Stepwise changes to an antibody Fv against bacterial cytidine deaminase

The target was a bacterial cytidine deaminase, whose residues carry no prefix: MTQSEYTTAEQLPPAWHDLLTAAIEARRNAHAPYSGFAVGAALRTDSGRILSGCNVENASLGLTVCAERVAIWKAISEGEHAFEALVVVSASGATPCGACRQVMSEFVEDMPILVADTTGRGWMTSLKALFPHPFIDLTRRGGISAHE

The starting Fv, numbered sequentially along its heavy (H:) and light (L:) chains, was: VH: QVQLLESGGKLVKPGGSLRLSCAASGFYFEFHDFIWIRQAPGKGLEWISYINKDSDTIIYADSLMGRFTISRDNAKNSLYLQMNSLRTEDTAVYYCARLSAYKLSPLNLVIFILHWGQGTLVTVSS VL: DIVMTQSPLSLPVTPGEPASISCRSSQSLLDEFGNNLLEWYLQKPGQSPQLLIYLASIRYSGVPDRFSGSGSGTDFTLKISRVEAEDAGVYYCMQSLDDPNTFGGGTKVEIK

Structure prediction before any mutation:
Amino acid sequence: MTQSEYTTAEQLPPAWHDLLTAAIEARRNAHAPYSGFAVGAALRTDSGRILSGCNVENASLGLTVCAERVAIWKAISEGEHAFEALVVVSASGATPCGACRQVMSEFVEDMPILVADTTGRGWMTSLKALFPHPFIDLTRRGGISAHE
Amino acid sequence: QVQLLESGGKLVKPGGSLRLSCAASGFYFEFHDFIWIRQAPGKGLEWISYINKDSDTIIYADSLMGRFTISRDNAKNSLYLQMNSLRTEDTAVYYCARLSAYKLSPLNLVIFILHWGQGTLVTVSS
Amino acid sequence: DIVMTQSPLSLPVTPGEPASISCRSSQSLLDEFGNNLLEWYLQKPGQSPQLLIYLASIRYSGVPDRFSGSGSGTDFTLKISRVEAEDAGVYYCMQSLDDPNTFGGGTKVEIK
């Protein structure tokens, strides 16, 4: 997936409409008293389920969890395996942060990502386009043949 | 909602040719690999061909090499199977299917067949 | 090609009772990571197949927990702890270790 032209909700393929709606609705639950920056995210898995999340800030700011990670961790904890698409929504249409990109790359090789504002205007990208060289820890031999 | 719809199955004579189509909707077609699987009447399932997202890896079952060609058109969200030199043993319901991948770890990717079309019947008979 | 052999070919089952289906491969299905690349599919009457189990033992999302897979290497089993009417159909095992991927001959589960 290459970087796509800017689009509106009406111009999105129908498959994206439910996902965008879920992200917008999840954003309303954001706990963001420290930044005032509310984010919603929604993830579709290969089973067709949509799992959504919002950012949850903490007074110890390092404990803040992004909307994308809430959605992903919810999906994993509920036994969902393969990821098909993700939407992230904020007032500014900000892209996922680097930590969220790394968490995505743990579970999927590539997927389309819609980055949108609260009116549904945004642009299409992909995990590989945003994060072509994720960290891979190759020092763990248990996931690789012990015979080397 | 993921949908795969095969079309083009019909009655053809031995030695003839036929092109099957698989129209996809409800997902971003270009992010996925596809296969064709067939099922002869009253028989089991047979994997026949694979194509990856970039069309740079294409695999056929050995018995079909040279007679069938898999292709895809990402702009049209469509998968194709060109079948030539058809034989009576090619009579079957033909399914297209989308593969899904689960990343168990950075180096360990598991692939399985998740989404199947409804199938289209090809009958090869004189 | 890897040959997949299923038994029994036909399995009539009373609702609420267990069912067990065997699948044997002509060679080990273990990959270099220790995964058994064996899947189970159900084809209900008039429908296309659906995935039940992958990696020999892992249920796909939404598959009821009455289905369980077990086995390793060349011998695999699918169990249904309490068969329900909607479980009727033909069950196929498939190996995904080698190309071409190959299916077992199928086991027809009939509810009686």

Every structure and outcome here reflects how a computer model saw the interface, and none was measured at the bench.

The first step combined H:K103R and L:E32R. H:K103, in CDR-H3, hydrogen-bonded to the backbone of S105, lay against F107 and formed a salt bridge with E109, while L:E32 had no lasting contact. The pair was computed to be strongly unfavorable and was dropped. The pose shifted, and the arginine at H:103 kept the S105 bond and touched E106 and F107 but lost the salt bridge. L:R32 found no partner. Positive charge alone seemed insufficient at H:103, perhaps because the broader arginine tip fitted differently.

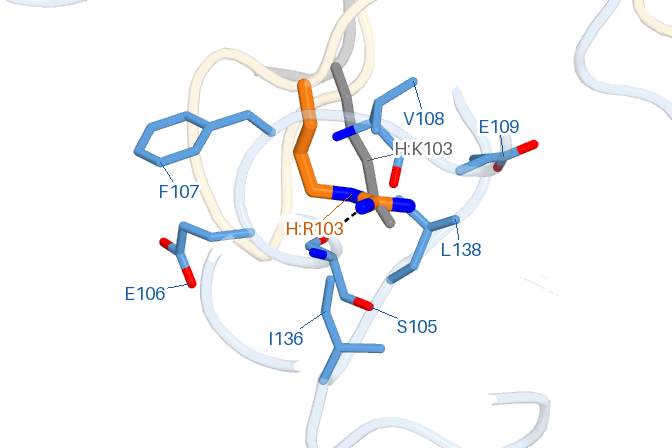
H:K103R near S105, F107 and E109, with the old side chain gray, the new one orange and target residues blue. Here and below, any dashes link polar atoms that lie close in one sampled model; the description keeps to bonds found in a majority of the models.

Step 2 paired H:E30Y with H:K103L. H:E30 only grazed M1, and H:K103 held S105, F107 and E109. This variant was a far poorer predicted binder, with no reliable pose from which to read contacts. A leucine side chain can form neither a hydrogen bond nor a salt bridge, which offered a likely cause, though the new tyrosine could also have contributed.

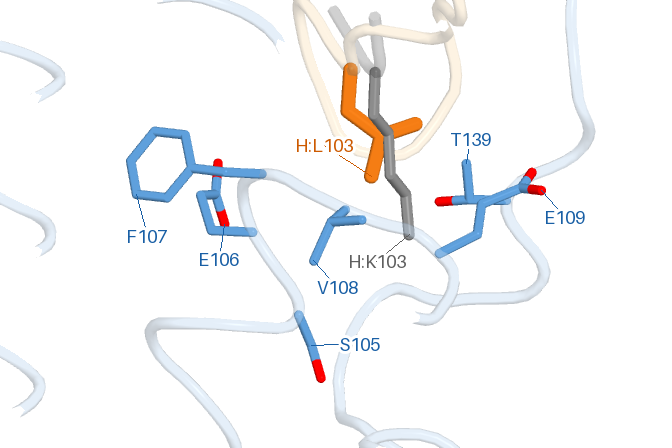
H:K103L with target residues S105 through E109.

Step 3 made H:A101S and H:L107G, at CDR-H3 residues that only brushed A82 and L138, respectively. Together they were predicted to be helpful, and the variant became the current lead. The serine still barely reached A82, and the glycine made no stable contact. The pose moved, however, so that H:Y102 met A82 and H:K103 gained a backbone-to-backbone hydrogen bond with F107. A more flexible loop may have let these neighbors settle.

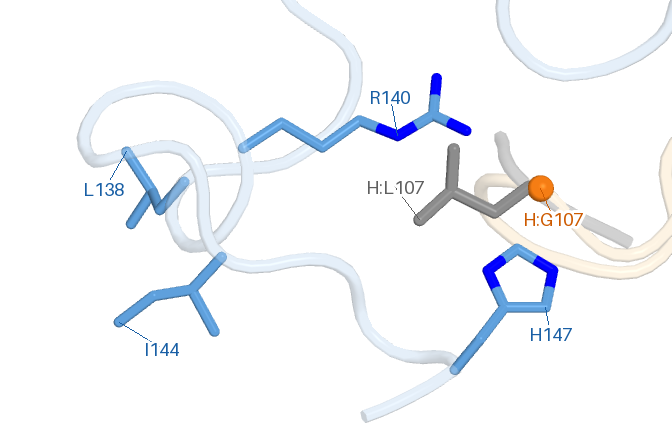
H:L107G with L138, R140, I144 and H147.

In step 4, H:F31E accompanied H:S101W. H:F31, in CDR-H1, rested on D110, M111, P112 and S126, while H:S101 skimmed A82. The change was predicted to be very harmful and was discarded. No dependable pose emerged. Glutamate would have replaced a nonpolar ring with a negative charge beside D110, and tryptophan may have crowded the loop, so either swap could have been responsible.

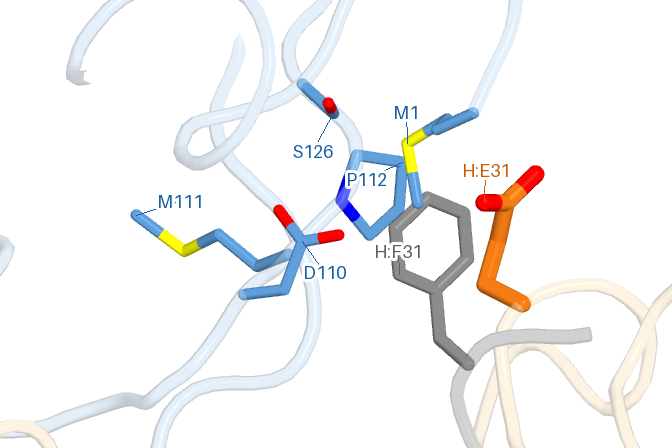
H:F31E with D110, M111, P112 and S126.

Step 5 tried H:G26T, at a glycine that grazed A15, and H:F31M, at the ring covering the P112 patch. The result was again a far poorer predicted binder than the current lead. Methionine touched the same four residues, and threonine had no steady partner. H:F27 gained contact with A15, W16 and R44, but H:Y28 lost W16 and H:K103 lost its packing against E106. A flexible chain may have filled the patch less well than a flat ring.

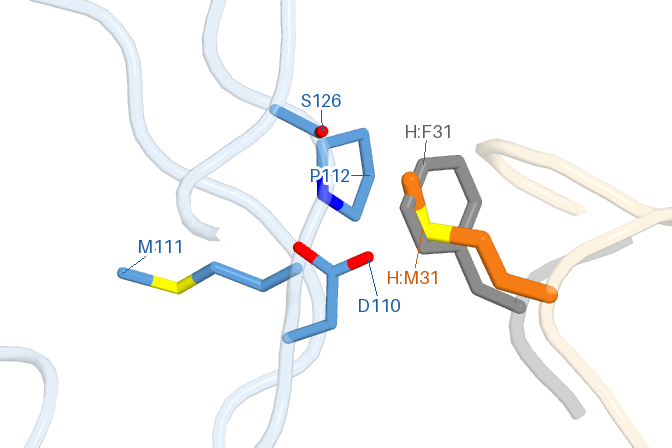
H:F31M with D110, M111, P112 and S126.

Step 6 joined H:G26I to H:Y102K. The glycine lay at the edge of A15, and the tyrosine leaned on H81 and A82. The computed effect was favorable, and both swaps entered the current lead. In a shifted pose, lysine kept the H81 contact and isoleucine made no stable one. H:F27 settled against A15 and R44, and H:Y28 reached A85 while losing M124 and its hydrogen bond to W16. The H:K103 backbone bond to F107 also went. Lysine may have suited this acidic surface. Since both H:26 swaps rearranged CDR-H1 similarly, H:F31M became the likelier culprit in step 5.

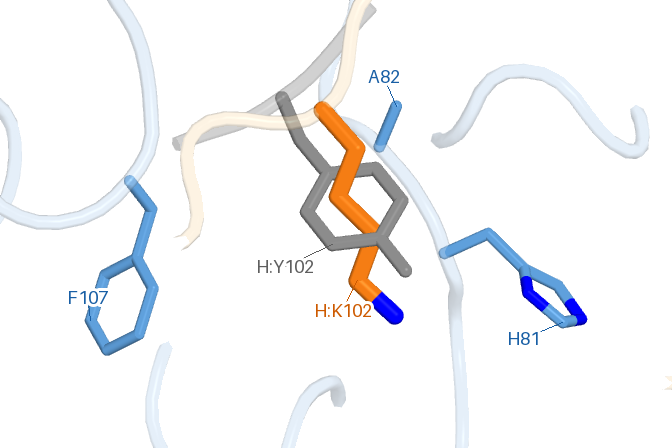
H:Y102K with H81, A82 and F107.

Step 7 introduced H:P106Q, H:F112Y and L:Y54F. H:P106 sat against I136, H:F112 hardly reached D46, and the framework residue L:Y54 both packed against H81 and hydrogen-bonded to it. The trio gave a better predicted binder and was carried forward. Glutamine kept I136 and added a hydrogen bond to the S105 backbone, while H:Y112 met D46 and bonded to it. L:F54 still touched H81, whose hydrogen bonds to L:Y54 and L:S61 gave way to one from H:K102. The new donors plausibly helped, though no swap was tested alone.

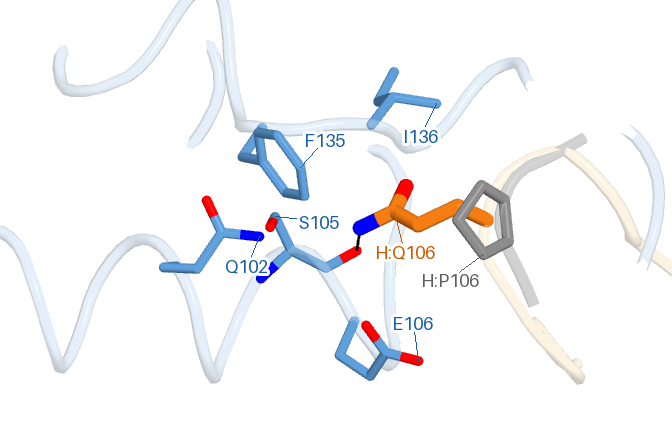
H:P106Q with Q102, S105, E106, F135 and I136.

Step 8 brought H:K102R, H:G107R and H:L109T. H:K102 bonded to H81, H:G107 had no regular partner, and H:L109 lay against E109. The set was predicted to be harmless but no real gain, so the current lead stayed. As the pose shifted, H:R107 formed a salt bridge with D137 and H:Q106 bonded to E106. However, H:R102 touched H81 without a hydrogen bond, threonine barely reached E109, and packing around D46 and H81 thinned. Gains and losses appeared to cancel.

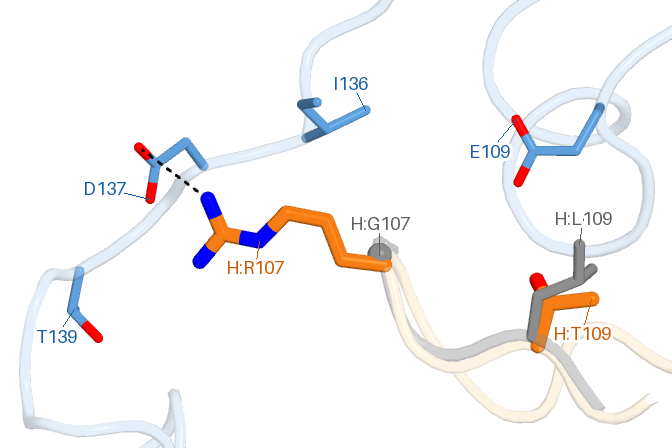
H:G107R and H:L109T with E109, I136, D137 and T139.

Step 9 combined H:K103G and L:Y60S. The lysine spanned S105 through E109, with its hydrogen bond and salt bridge. L:Y60, in CDR-L2, covered D46, S47 and H81 and bonded to D46 and the S47 backbone. The swaps were computed to be highly unfavorable. Glycine only skimmed the old site, and serine had no lasting contact. The pose moved, H:S100 lost D46, and H:K53 came near the like-charged K128. New backbone bonds from CDR-H3 apparently could not replace two well-connected side chains.

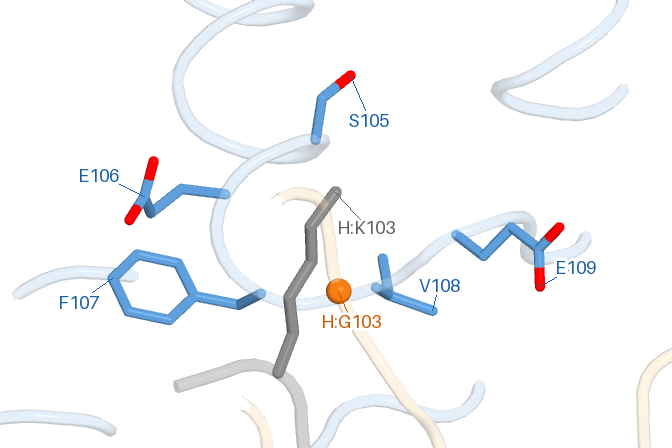
H:K103G with S105, E106, F107, V108 and E109.

Step 10 tested H:L109V, at the leucine against E109, with L:Y60L, at the tyrosine over D46, S47 and H81. A much poorer predicted binder resulted. Valine preserved the E109 contact, but L:L60 held nothing steadily. As in step 9, the bonds from H:S100 to D46 and from H:K102 to H81 disappeared, suggesting that the ring at L:60 also supported neighboring contacts.

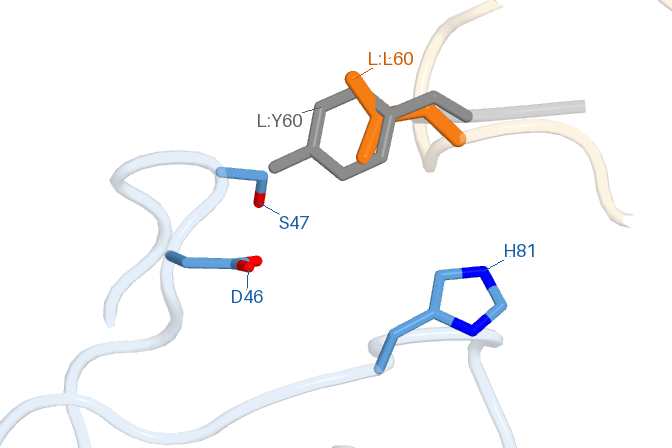
L:Y60L with D46, S47 and H81.

Step 11 made H:K102R, H:L109T and L:Y60F, replacing the lysine bonded to H81, the leucine on E109 and the tyrosine bonded to D46 and S47. This was predicted to be harmful, though less so than step 10. Phenylalanine stayed against D46 and S47 without hydrogen bonds, arginine merely touched H81, and threonine left E109. L:S61 gained a bond to E80, but H:K103 lost its salt bridge and H:Q106 its S105 bond. Unlike step 8, this variant lacked both the L:60 hydroxyl and H:R107, and either absence might have mattered.

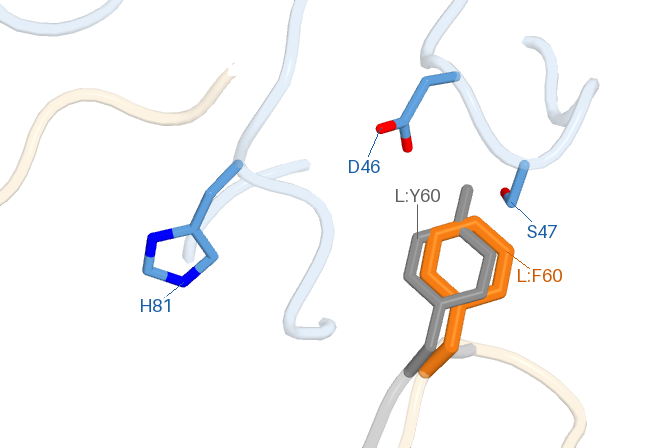
L:Y60F with D46, S47 and H81.

In step 12, the swaps were H:S100R, H:L114H and L:S61H. H:S100 bonded to D46, H:L114 rested against it, and L:S61 brushed S47 and G79 through H81. Their computed effect was very unfavorable. Arginine left D46 for the F83 backbone, H:H114 stayed on D46, and L:H61 touched S47 and bonded to E80. The added bulk may have driven the accompanying shift in pose, which cost H:K103 its S105 bond and E109 salt bridge.

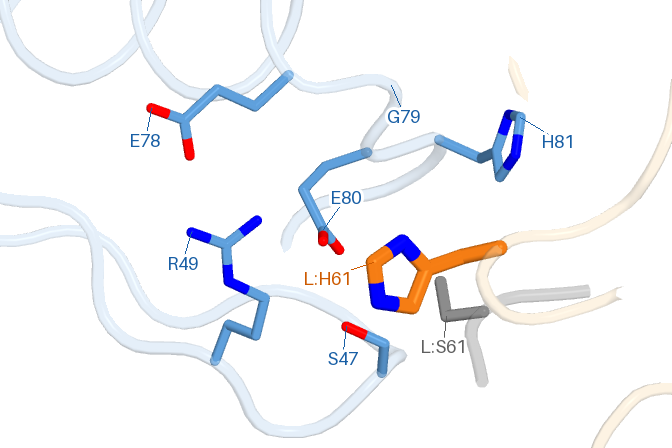
L:S61H with S47, E80, H81 and nearby target residues.

Step 13 paired H:Y28S with H:H115N. The tyrosine lay across W16, P112 and M124, whereas the histidine only grazed D46 and E84. Predicted binding was about unchanged, and the current lead was retained. Serine barely reached W16 and P112, and asparagine had no stable contact. The contacts did not explain why losing so much packing cost so little.

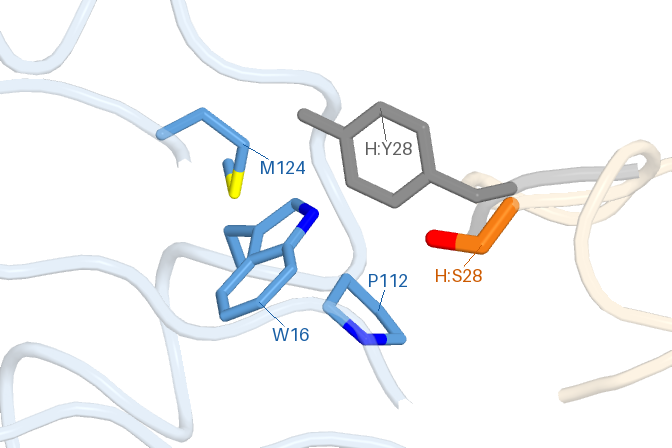
H:Y28S with W16, P112 and M124.

Step 14 combined L:E32R, L:F33Y and L:Y60F. The two CDR-L1 residues had no steady partners, while L:Y60 held D46, S47 and H81. The set was predicted to be harmless, without displacing the current lead. Both new CDR-L1 side chains met R140, with L:Y33 bonding to its backbone, and the L:R59 backbone bonded to H81. L:F60 retained all three packing partners. The added contacts may have offset its missing hydroxyl.

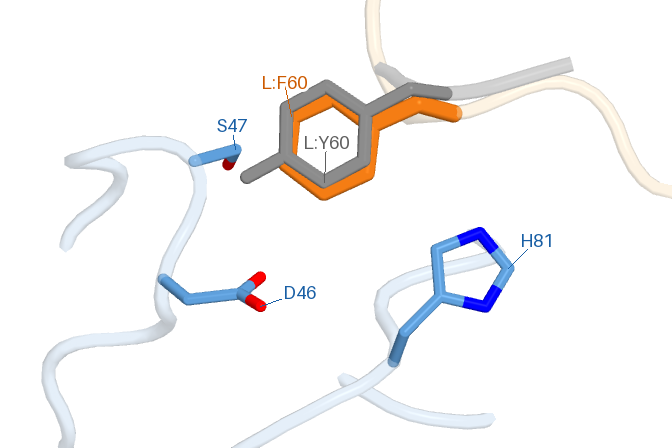
L:Y60F with D46, S47 and H81.

The best design overall came from step 7. It carried H:G26I, H:A101S, H:Y102K, H:P106Q, H:L107G, H:F112Y and L:Y54F, had a confidently modelled interface, and was a far better predicted binder than the start: VH: QVQLLESGGKLVKPGGSLRLSCAASIFYFEFHDFIWIRQAPGKGLEWISYINKDSDTIIYADSLMGRFTISRDNAKNSLYLQMNSLRTEDTAVYYCARLSSKKLSQGNLVIYILHWGQGTLVTVSS VL: DIVMTQSPLSLPVTPGEPASISCRSSQSLLDEFGNNLLEWYLQKPGQSPQLLIFLASIRYSGVPDRFSGSGSGTDFTLKISRVEAEDAGVYYCMQSLDDPNTFGGGTKVEIK

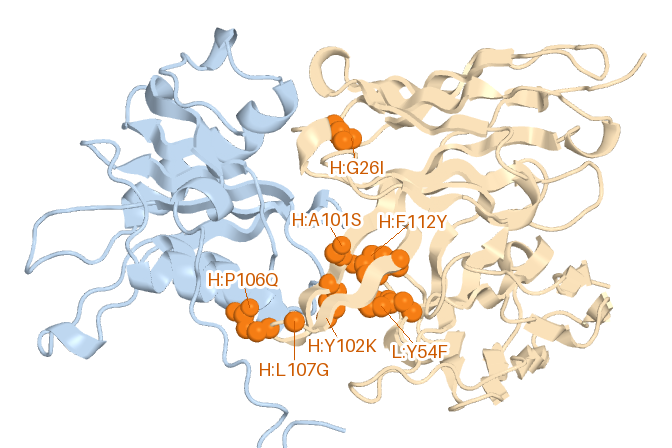
The final complex, with the target pale blue, the binder pale orange and side chains that differ from the start as orange spheres.

The predictions favored three main footholds, each inferred from swaps made in combination. At S105 through E109, they favored lysine at H:103, reaching both the backbone and the acid, with glutamine at H:106 as another donor. Around D46, S47 and H81, they favored an aromatic ring at L:60, preferably tyrosine, alongside a small hydroxyl side chain at H:100, tyrosine at H:112 and lysine at H:102. On the D110, M111 and P112 patch, they favored phenylalanine at H:31. H:R98 also paired with E84 in both the starting and final designs but was never varied, while H:28, H:107 and H:115 appeared more tolerant.

The changes to avoid, by these predictions, were replacing H:K103, even with arginine, removing the ring at H:31 or L:60, and adding bulk around H:100 and L:61. New contacts at the rim, with D137 or R140, accompanied no net predicted gain when central contacts were given up.